The binder covered a mixed surface of helix and loop on an archaeal methylated-DNA--[protein]-cysteine S-methyltransferase. Part of that surface was helical and carried positive charge, and beside it lay loops rich in glycine and small polar residues. The binder was a nanobody (VHH) of 125 residues, which approached through its CDR2 and CDR3 loops.

Target sequence: MDNLSSYTQKVLSCTRLVPVGYVTTYGAISKVVGGIARSVGRVEASNPFPLLIPCHRVVCSDLSIGGYGYGEHVKMDLLQREDRNYEESTNIKVKDRELTLFPAELVKQKQG

Starting nanobody: QVQLQESGGGLVQAGGSLRLSCAASGHTSSINAMGWFRQAPGKEREFVGAINWKEGRTSYADSVKDRFTISRDNAKNTVYLEMNNLKPEDTAVYYCAAIVDYDYDYKDEREYDYWGQGTQVTVSS

Here is the predicted structure of the unmutated complex.
Amino acid sequence: MDNLSSYTQKVLSCTRLVPVGYVTTYGAISKVVGGIARSVGRVEASNPFPLLIPCHRVVCSDLSIGGYGYGEHVKMDLLQREDRNYEESTNIKVKDRELTLFPAELVKQKQG
Amino acid sequence: QVQLQESGGGLVQAGGSLRLSCAASGHTSSINAMGWFRQAPGKEREFVGAINWKEGRTSYADSVKDRFTISRDNAKNTVYLEMNNLKPEDTAVYYCAAIVDYDYDYKDEREYDYWGQGTQVTVSS
């Protein structure tokens, strides 16, 4: 879509790279594309392509689940189905930067 | 609107202790996290530590870990920074800050919505 801002396109393009079984954080994306974690969070909250761009794989810096357009238990359910029993964090290259990934099983649902 | 007021700063000898307070007023029910930052003369403001409002989890900068403790009193909407074994390099203006809504990244000062005016801590050798 031509009407997405350049920043939105950068964030969503980065989010698209997060593979099944992993998550990243809003802060980690902001280190790759610019801005701050909150700016990334706003983009993820308004993601127009939720089935194609996996915003459910983006969580808070302390690995708490964060928000999701269809609710936090849906986000948690998606991550649980995507769990591949990875044990260690890893990085993937994004142009000249690196995006840190964490095993999906490390994500914590808010306890209230 | 949230207002934050730090207190408890002052002059202390190296090796000493000091407790800072940060009283929150206004729409305090919206607070998700509280943080402490400090700025020494001629330096960038740096993260000291933070506390998650609901769960009480704390996090600290490496330079103050094991010497500083953050606690809260929910009844008074007050957060404390207990500083022990103080060193001359801890000399700074200490700021209290609050995040409302989501605390996406509490170590990044740009995530904080409200700030106090700061309180001076001076550690003499």
């Amino acid at each position: 879509m031509d009407n997405l801002s350049s920043y939105t396109q950068k964030v969503l393009s980065c989010t698209r790279l997060v593979p099944v079984g992993y998550v990243t954080t809003y802060g980690a994306i902001s280190k790759v594309v610019g801005g701050i974690a909150r700016s990334v969070g706003r983009v993820e909250a308004s993601n127009p392509f939720p089935l194609l761009i996996p915003c459910h794989r983006v969580v808070c810096s302390d690995l708490s689940i964060g928000g999701y357009g269809y609710g936090e238990h849906v986000k948690m359910d998606l991550l649980q189905r995507e769990d591949r029993n990875y044990e260690e964090s890893t990085n993937i290259k994004v142009k000249d930067r690196e995006l840190t990934l964490f095993p999906a099983e490390l994500v914590k649902q808010k306890q209230g | 609107q949230v207002q934050l007021q730090e207190s408890g700063g002052g002059l202390v000898q190296a090796g000493g202790s000091l407790r800072l307070s940060c009283a929150a007023s206004g729409h305090t029910s919206s607070i998700n996290a509280m943080g402490w930052f400090r700025q020494a003369p001629g330096k960038e403001r740096e993260f000291v530590g933070a506390i998650n409002w609901k769960e009480g989890r704390t996090s600290y900068a490496d330079s103050v870990k094991d010497r500083f403790t953050i606690s809260r009193d929910n009844a008074k909407n007050t957060v404390y920074l207990e500083m022990n074994n103080l060193k001359p390099e801890d000399t700074a203006v200490y700021y209290c800050a609050a995040i409302v809504d989501y605390d996406y990244d509490y170590k990044d000062e740009r995530e904080y919505d409200y700030w106090g005016q700061g309180t001076q801590v001076t550690v003499s050798s």

Residues are numbered sequentially along each chain, not by an antibody scheme. Every structure and every effect on binding described here was predicted by computation, and none was measured. Each trial made one or more substitutions in the reference, meaning the best design up to that point.

## Trial 1: Y102I

Carrying Y102I, the complex was predicted to be more stable than the starting design. In CDR3, the tyrosine had lain against target G66 and G67 and hydrogen-bonded to the G67 backbone, whereas isoleucine only grazed target C60 and G67. These sparser contacts did not explain the gain. The variant became the reference.

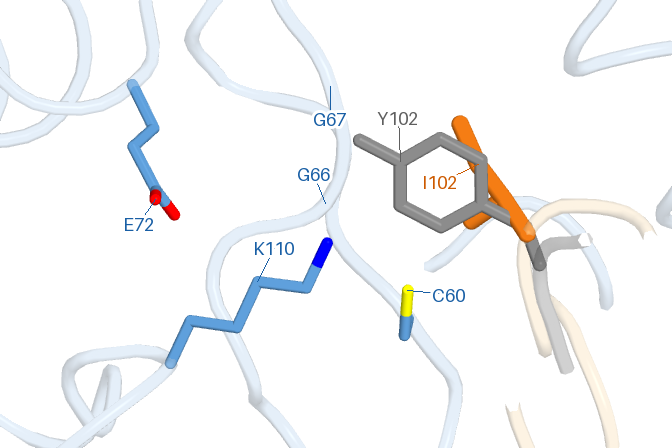
Y102I near target C60, G66 and G67, with the old side chain in gray, the new one in orange and target residues in blue. Dashes in these pictures mark polar contacts in a single prediction; the text goes by what most predictions agree on, which may be fewer bonds.

## Trial 2: D103P

D103P was introduced next, and predicted binding improved. The aspartate had sat close to target D62, a like charge, while proline just brushed target C60. Relief of that repulsion, perhaps with a stiffer CDR3, plausibly outweighed the loss of a hydrogen bond between binder E55 and the backbone of target Q111. The proline was carried forward.

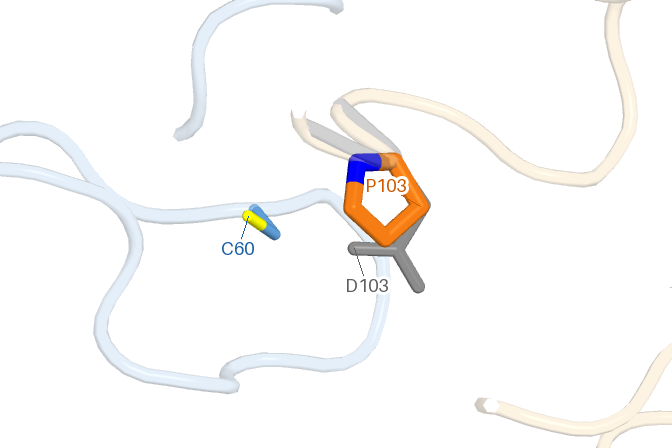
D103P beside target C60.

## Trial 3: E55V

The binder was altered by E55V in CDR2, and its modelled grip stayed about as it was. Glutamate had rested against target K110, and valine touched both K110 and Q111, suggesting that this contact did not need a negative charge. The reference was unchanged.

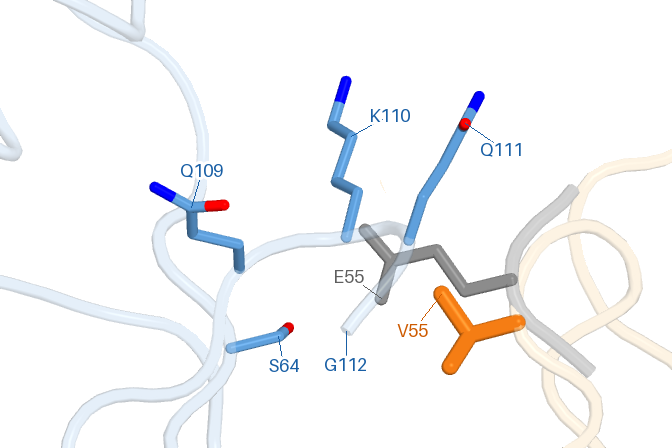
E55V with target K110, Q111 and their neighbours.

## Trial 4: K107Y

With K107Y, the computed complex appeared about as stable as the reference. The CDR3 lysine had no lasting contact with the target, and tyrosine reached target S61. The added contact brought no evident benefit, and the substitution was not kept.

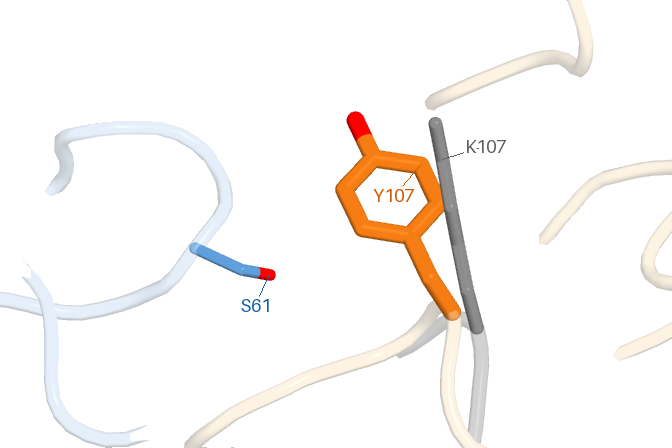
K107Y next to target S61.

## Trial 5: D113S

The next change was D113S, and predicted binding declined steeply. The CDR3 aspartate had formed a salt bridge with target R38, and with serine the binder could no longer be placed reliably. A short, neutral side chain cannot pair charges with arginine, the likely reason for the loss. D113 stayed.

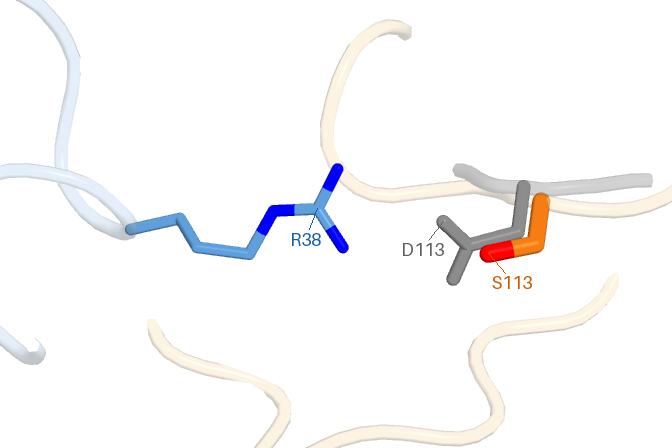
D113S and target R38.

## Trial 6: Y104R

Y104R greatly loosened the binder's predicted grip. The CDR3 tyrosine had nestled among Y26, A37, R38 and G41 of the target's helices, while its backbone hydrogen-bonded to target S61. Arginine gave no dependable model of the complex. It probably fitted the ring's site poorly and brought positive charge close to target R38. The tyrosine was retained.

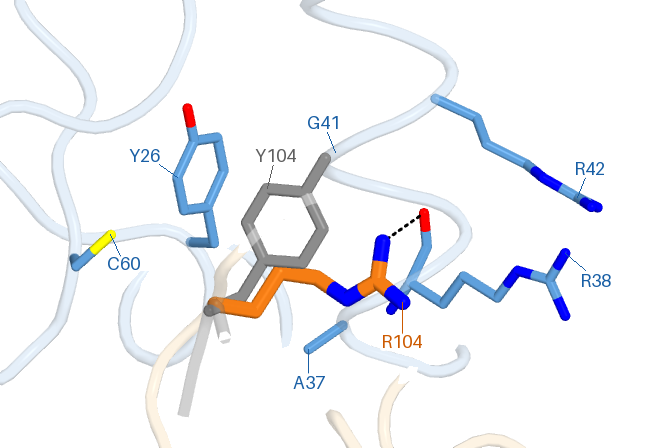
Y104R among target Y26, A37, R38 and G41.

## Trial 7: R57N

Carrying R57N, the complex was modelled as less stable than the reference. The CDR2 arginine had been near a like charge, target K108, and asparagine instead made a hydrogen bond to target D62. The exchange looked favourable, so the contacts did not account for the decline. R57 remained.

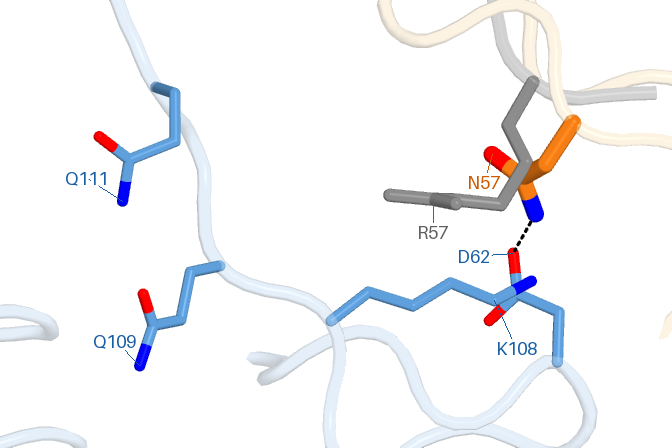
R57N with target D62 and K108.

## Trial 8: D105S

D105S was made in CDR3, and the outcome was a large drop in predicted binding. Aspartate had sat against target S61 and hydrogen-bonded to it, whereas serine made only glancing contact with target A37 and S61. Binder E111 gained a contact with target I36, but this apparently could not replace the hydrogen bond. The variant was set aside.

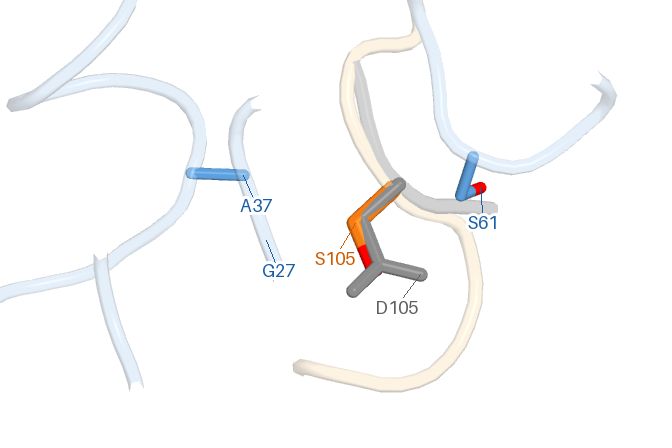
D105S near target G27, A37 and S61.

## Trial 9: E111D

The binder was altered by E111D, which loosened its computed grip. The CDR3 glutamate had lain along target A37 and R38 and hydrogen-bonded to their backbone. Aspartate preserved only the bond from its own backbone to R38. The charge was the same, so the missing methylene probably left the carboxylate out of reach. Glutamate was kept.

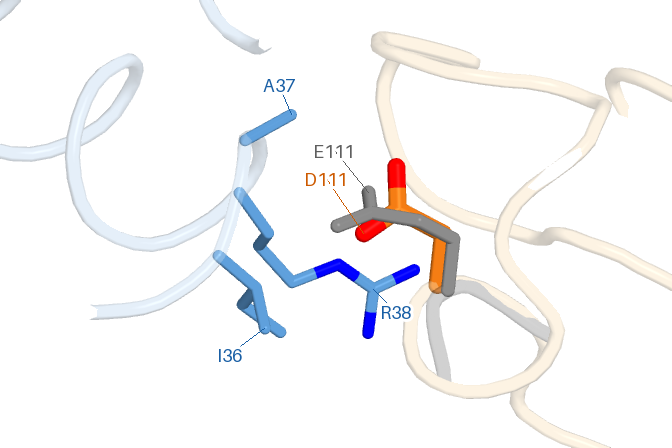
E111D beside target I36, A37 and R38.

## Trial 10: R57M/Y104E/D113G

With R57M/Y104E/D113G, the predicted complex appeared far less stable than the reference, and its arrangement was uncertain. The variant lacked the arginine near target K108, the ring against the target's helices and the aspartate paired with target R38. Each position had already suffered from a different single substitution, but the loss here could not be apportioned. None was adopted.

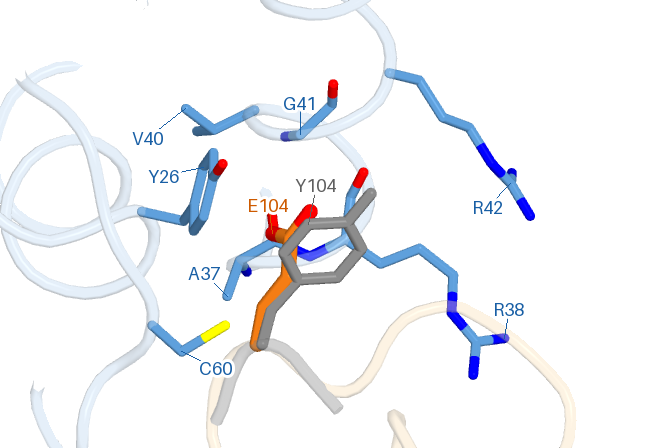
Y104E near target Y26, R38 and G41, with the variant laid onto the earlier design's pose.

## Trial 11: D105N

D105N was introduced, and predicted binding fell sharply. Where aspartate had hydrogen-bonded to target S61, the similarly sized asparagine left the binder without a credible placement. Taken with D105S, this suggested that the position needed the carboxylate itself, a stronger hydrogen-bond acceptor than an amide or hydroxyl. D105 stayed.

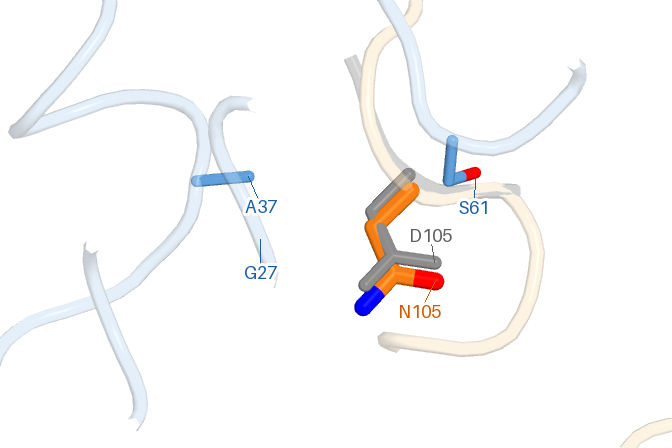
D105N near target G27, A37 and S61, with the variant laid onto the earlier design's pose.

## Trial 12: Y104F

Y104F left the modelled grip much looser, with no well-defined complex. Phenylalanine retained the ring that had lain against target Y26, A37, R38 and G41 and lacked only the hydroxyl. The tyrosine's hydrogen bonds to target S61 had used its backbone, so the contacts did not reveal why the hydroxyl mattered. The reference stood.

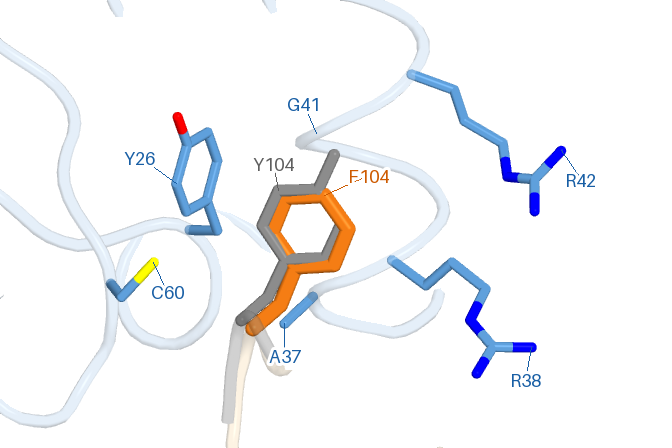
Y104F among target Y26, A37, R38 and G41.

## Trial 13: N52M/E55Y/I102Y

Carrying N52M/E55Y/I102Y, the complex was predicted to be more stable than the reference. In CDR2, M52 met target Q111, where asparagine had had no steady partner, and Y55 took over the glutamate's contact with target K110. The restored Y102 lay against target C60 and G66, in place of isoleucine's light touch on C60 and G67.

Binder R57 also settled against target K110, Q111 and G112. Broader contact with this terminal stretch may have supplied the gain, although no single substitution could be credited. All three entered the new reference.

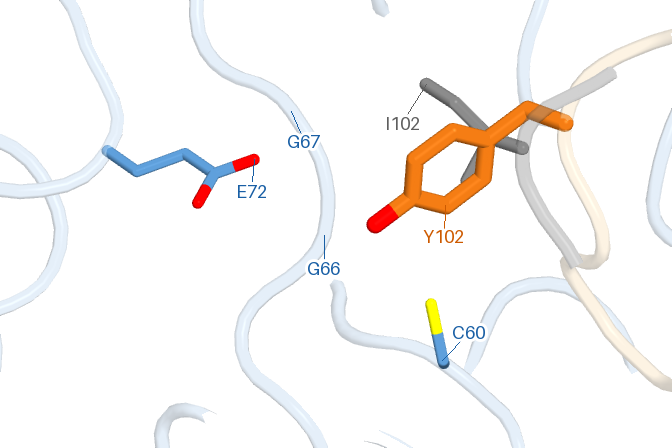
I102Y with target C60, G66, G67 and E72.

## Trial 14: R57M

R57M was then made alone, and predicted binding declined severely. Arginine had stretched along target K110, Q111 and G112, while methionine yielded no trustworthy bound structure. A long, flexible side chain seemed insufficient without the charged guanidinium group. Arginine was retained.

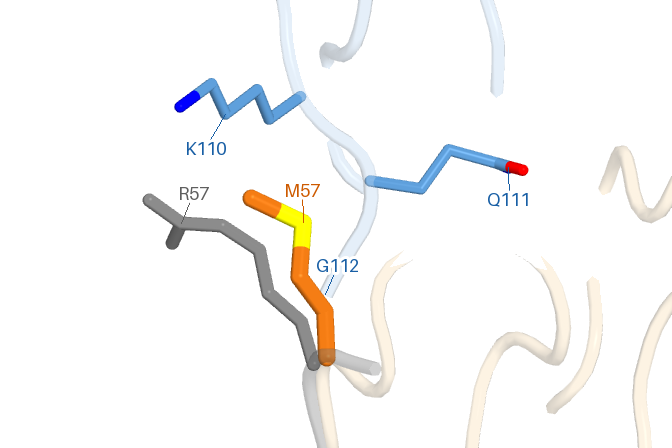
R57M by target K110, Q111 and G112, with the variant laid onto the earlier design's pose.

## Trial 15: R57S

The binder was altered by R57S, and its computed grip weakened greatly. Serine held none of the arginine's contacts with target K110, Q111 and G112. Binder M52 also parted from target Q111, binder P103 lost its backbone hydrogen bond to that residue, and binder E111 left target I36. Arginine thus appeared to support contacts beyond its own, and it was kept.

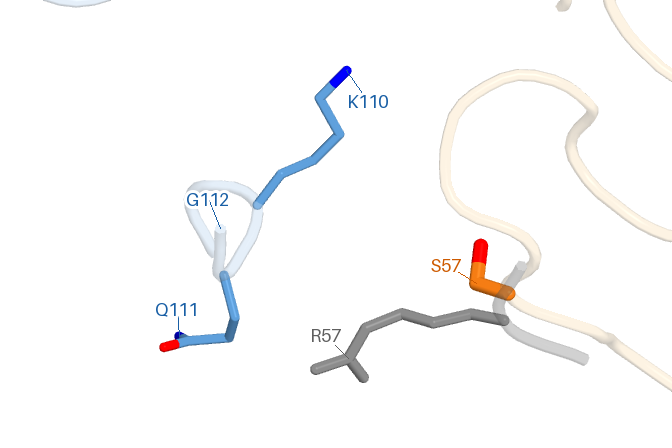
R57S with target K110, Q111 and G112.

## Trial 16: R110W

With R110W, the modelled complex appeared far less stable than the reference. The CDR3 arginine had leaned on target I36, and tryptophan left the binder's position unresolved. Although isoleucine is a hydrophobic partner, a rigid indole may have been too bulky here, or the lost charge may have mattered. The substitution was dropped.

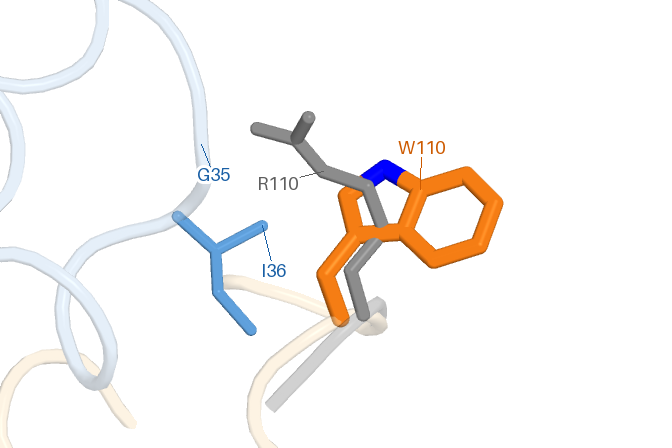
R110W near target G35 and I36, with the variant laid onto the earlier design's pose.

## Trial 17: R57D

The next change, R57D, brought a large decline in predicted binding. In place of arginine's contacts with target K110, Q111 and G112, no convincing interface emerged. An acid might have seemed suited to the nearby lysine, but this result and the earlier replacements suggested a need for arginine's combination of reach and charge. The reference was unchanged.

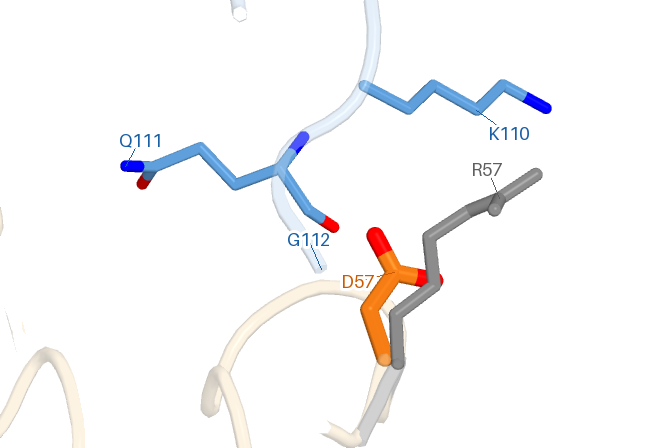
R57D by target K110, Q111 and G112, with the variant laid onto the earlier design's pose.

## Trial 18: Y55F/R57P/D101N

Y55F/R57P/D101N loosened the predicted grip drastically and left the binding mode in doubt. Binder Y55 and R57 had rested on the target's terminal stretch, and D101 in CDR3 had formed salt bridges with target R38 and R42. Removing that charge could have been costly, but losing R57 might have sufficed, so the effects could not be separated. None was carried forward.

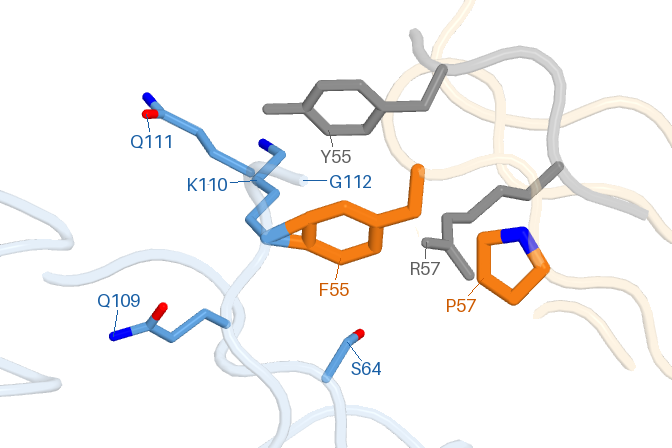
R57P and Y55F with target K110, Q111, G112 and their neighbours.

## Trial 19: T58N

Carrying T58N, the complex was predicted to be much less stable than the reference. The CDR2 threonine had only skimmed target G112, and asparagine made no persistent contact. Binder M52 lost target Q111, and binder R57 lost target K110 and G112. The β-branched threonine may therefore have helped position its neighbours, and it stayed.

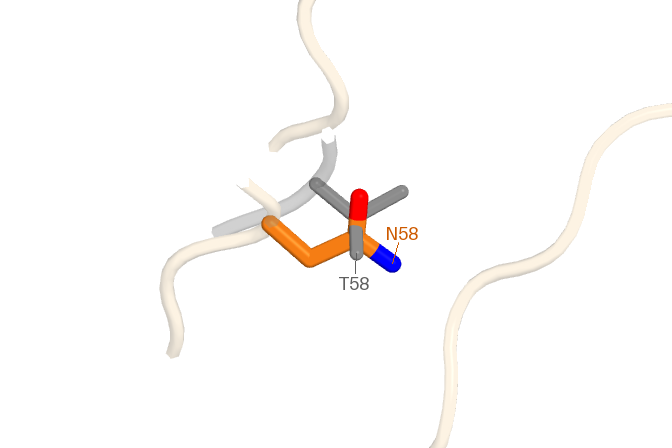
T58N, with no target residue close enough to be drawn.

## The resulting design

The best design came from trial 13 and differed from the start by N52M/E55Y/D103P. It was predicted to bind far better than the starting nanobody, with a confidently modelled interface.

Final nanobody: QVQLQESGGGLVQAGGSLRLSCAASGHTSSINAMGWFRQAPGKEREFVGAIMWKYGRTSYADSVKDRFTISRDNAKNTVYLEMNNLKPEDTAVYYCAAIVDYPYDYKDEREYDYWGQGTQVTVSS

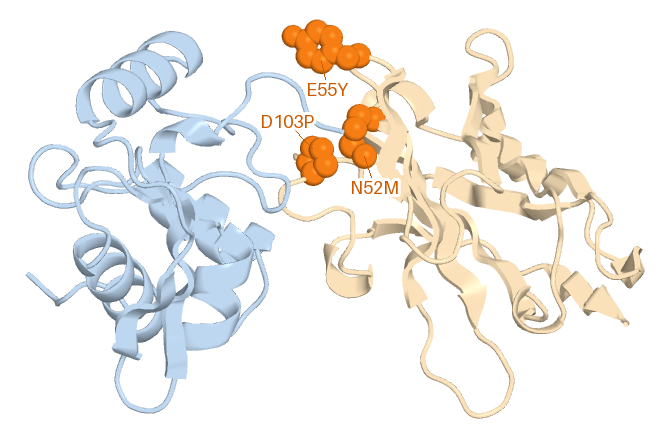
The whole final complex, with the target in pale blue, the binder in pale orange and side chains that differ from the start as orange spheres.

## What the target asked of a binder

On the helical face, the predictions favoured tyrosine at binder position 104 and well-placed acids: D113 paired with target R38, and E111 was long enough to reach the target backbone at A37 and R38. Binder D101 bridged target R38 and R42, though it was never changed alone. Binder R110 was preferred to tryptophan against target I36.

Along the target loop from C60 to D62, they favoured aspartate at binder position 105 to engage S61, and proline over an acid at 103, near D62. Binder position 102 was more permissive, with isoleucine and tyrosine each appearing in an improved design.

At target K110 to G112, they favoured binder R57 with T58 beside it, accompanied by M52 and Y55, whose benefit was seen only in combination with Y102. The changes to avoid were replacing R57 or T58, neutralising D105 or D113, shortening E111 and altering Y104, even by removing only its hydroxyl.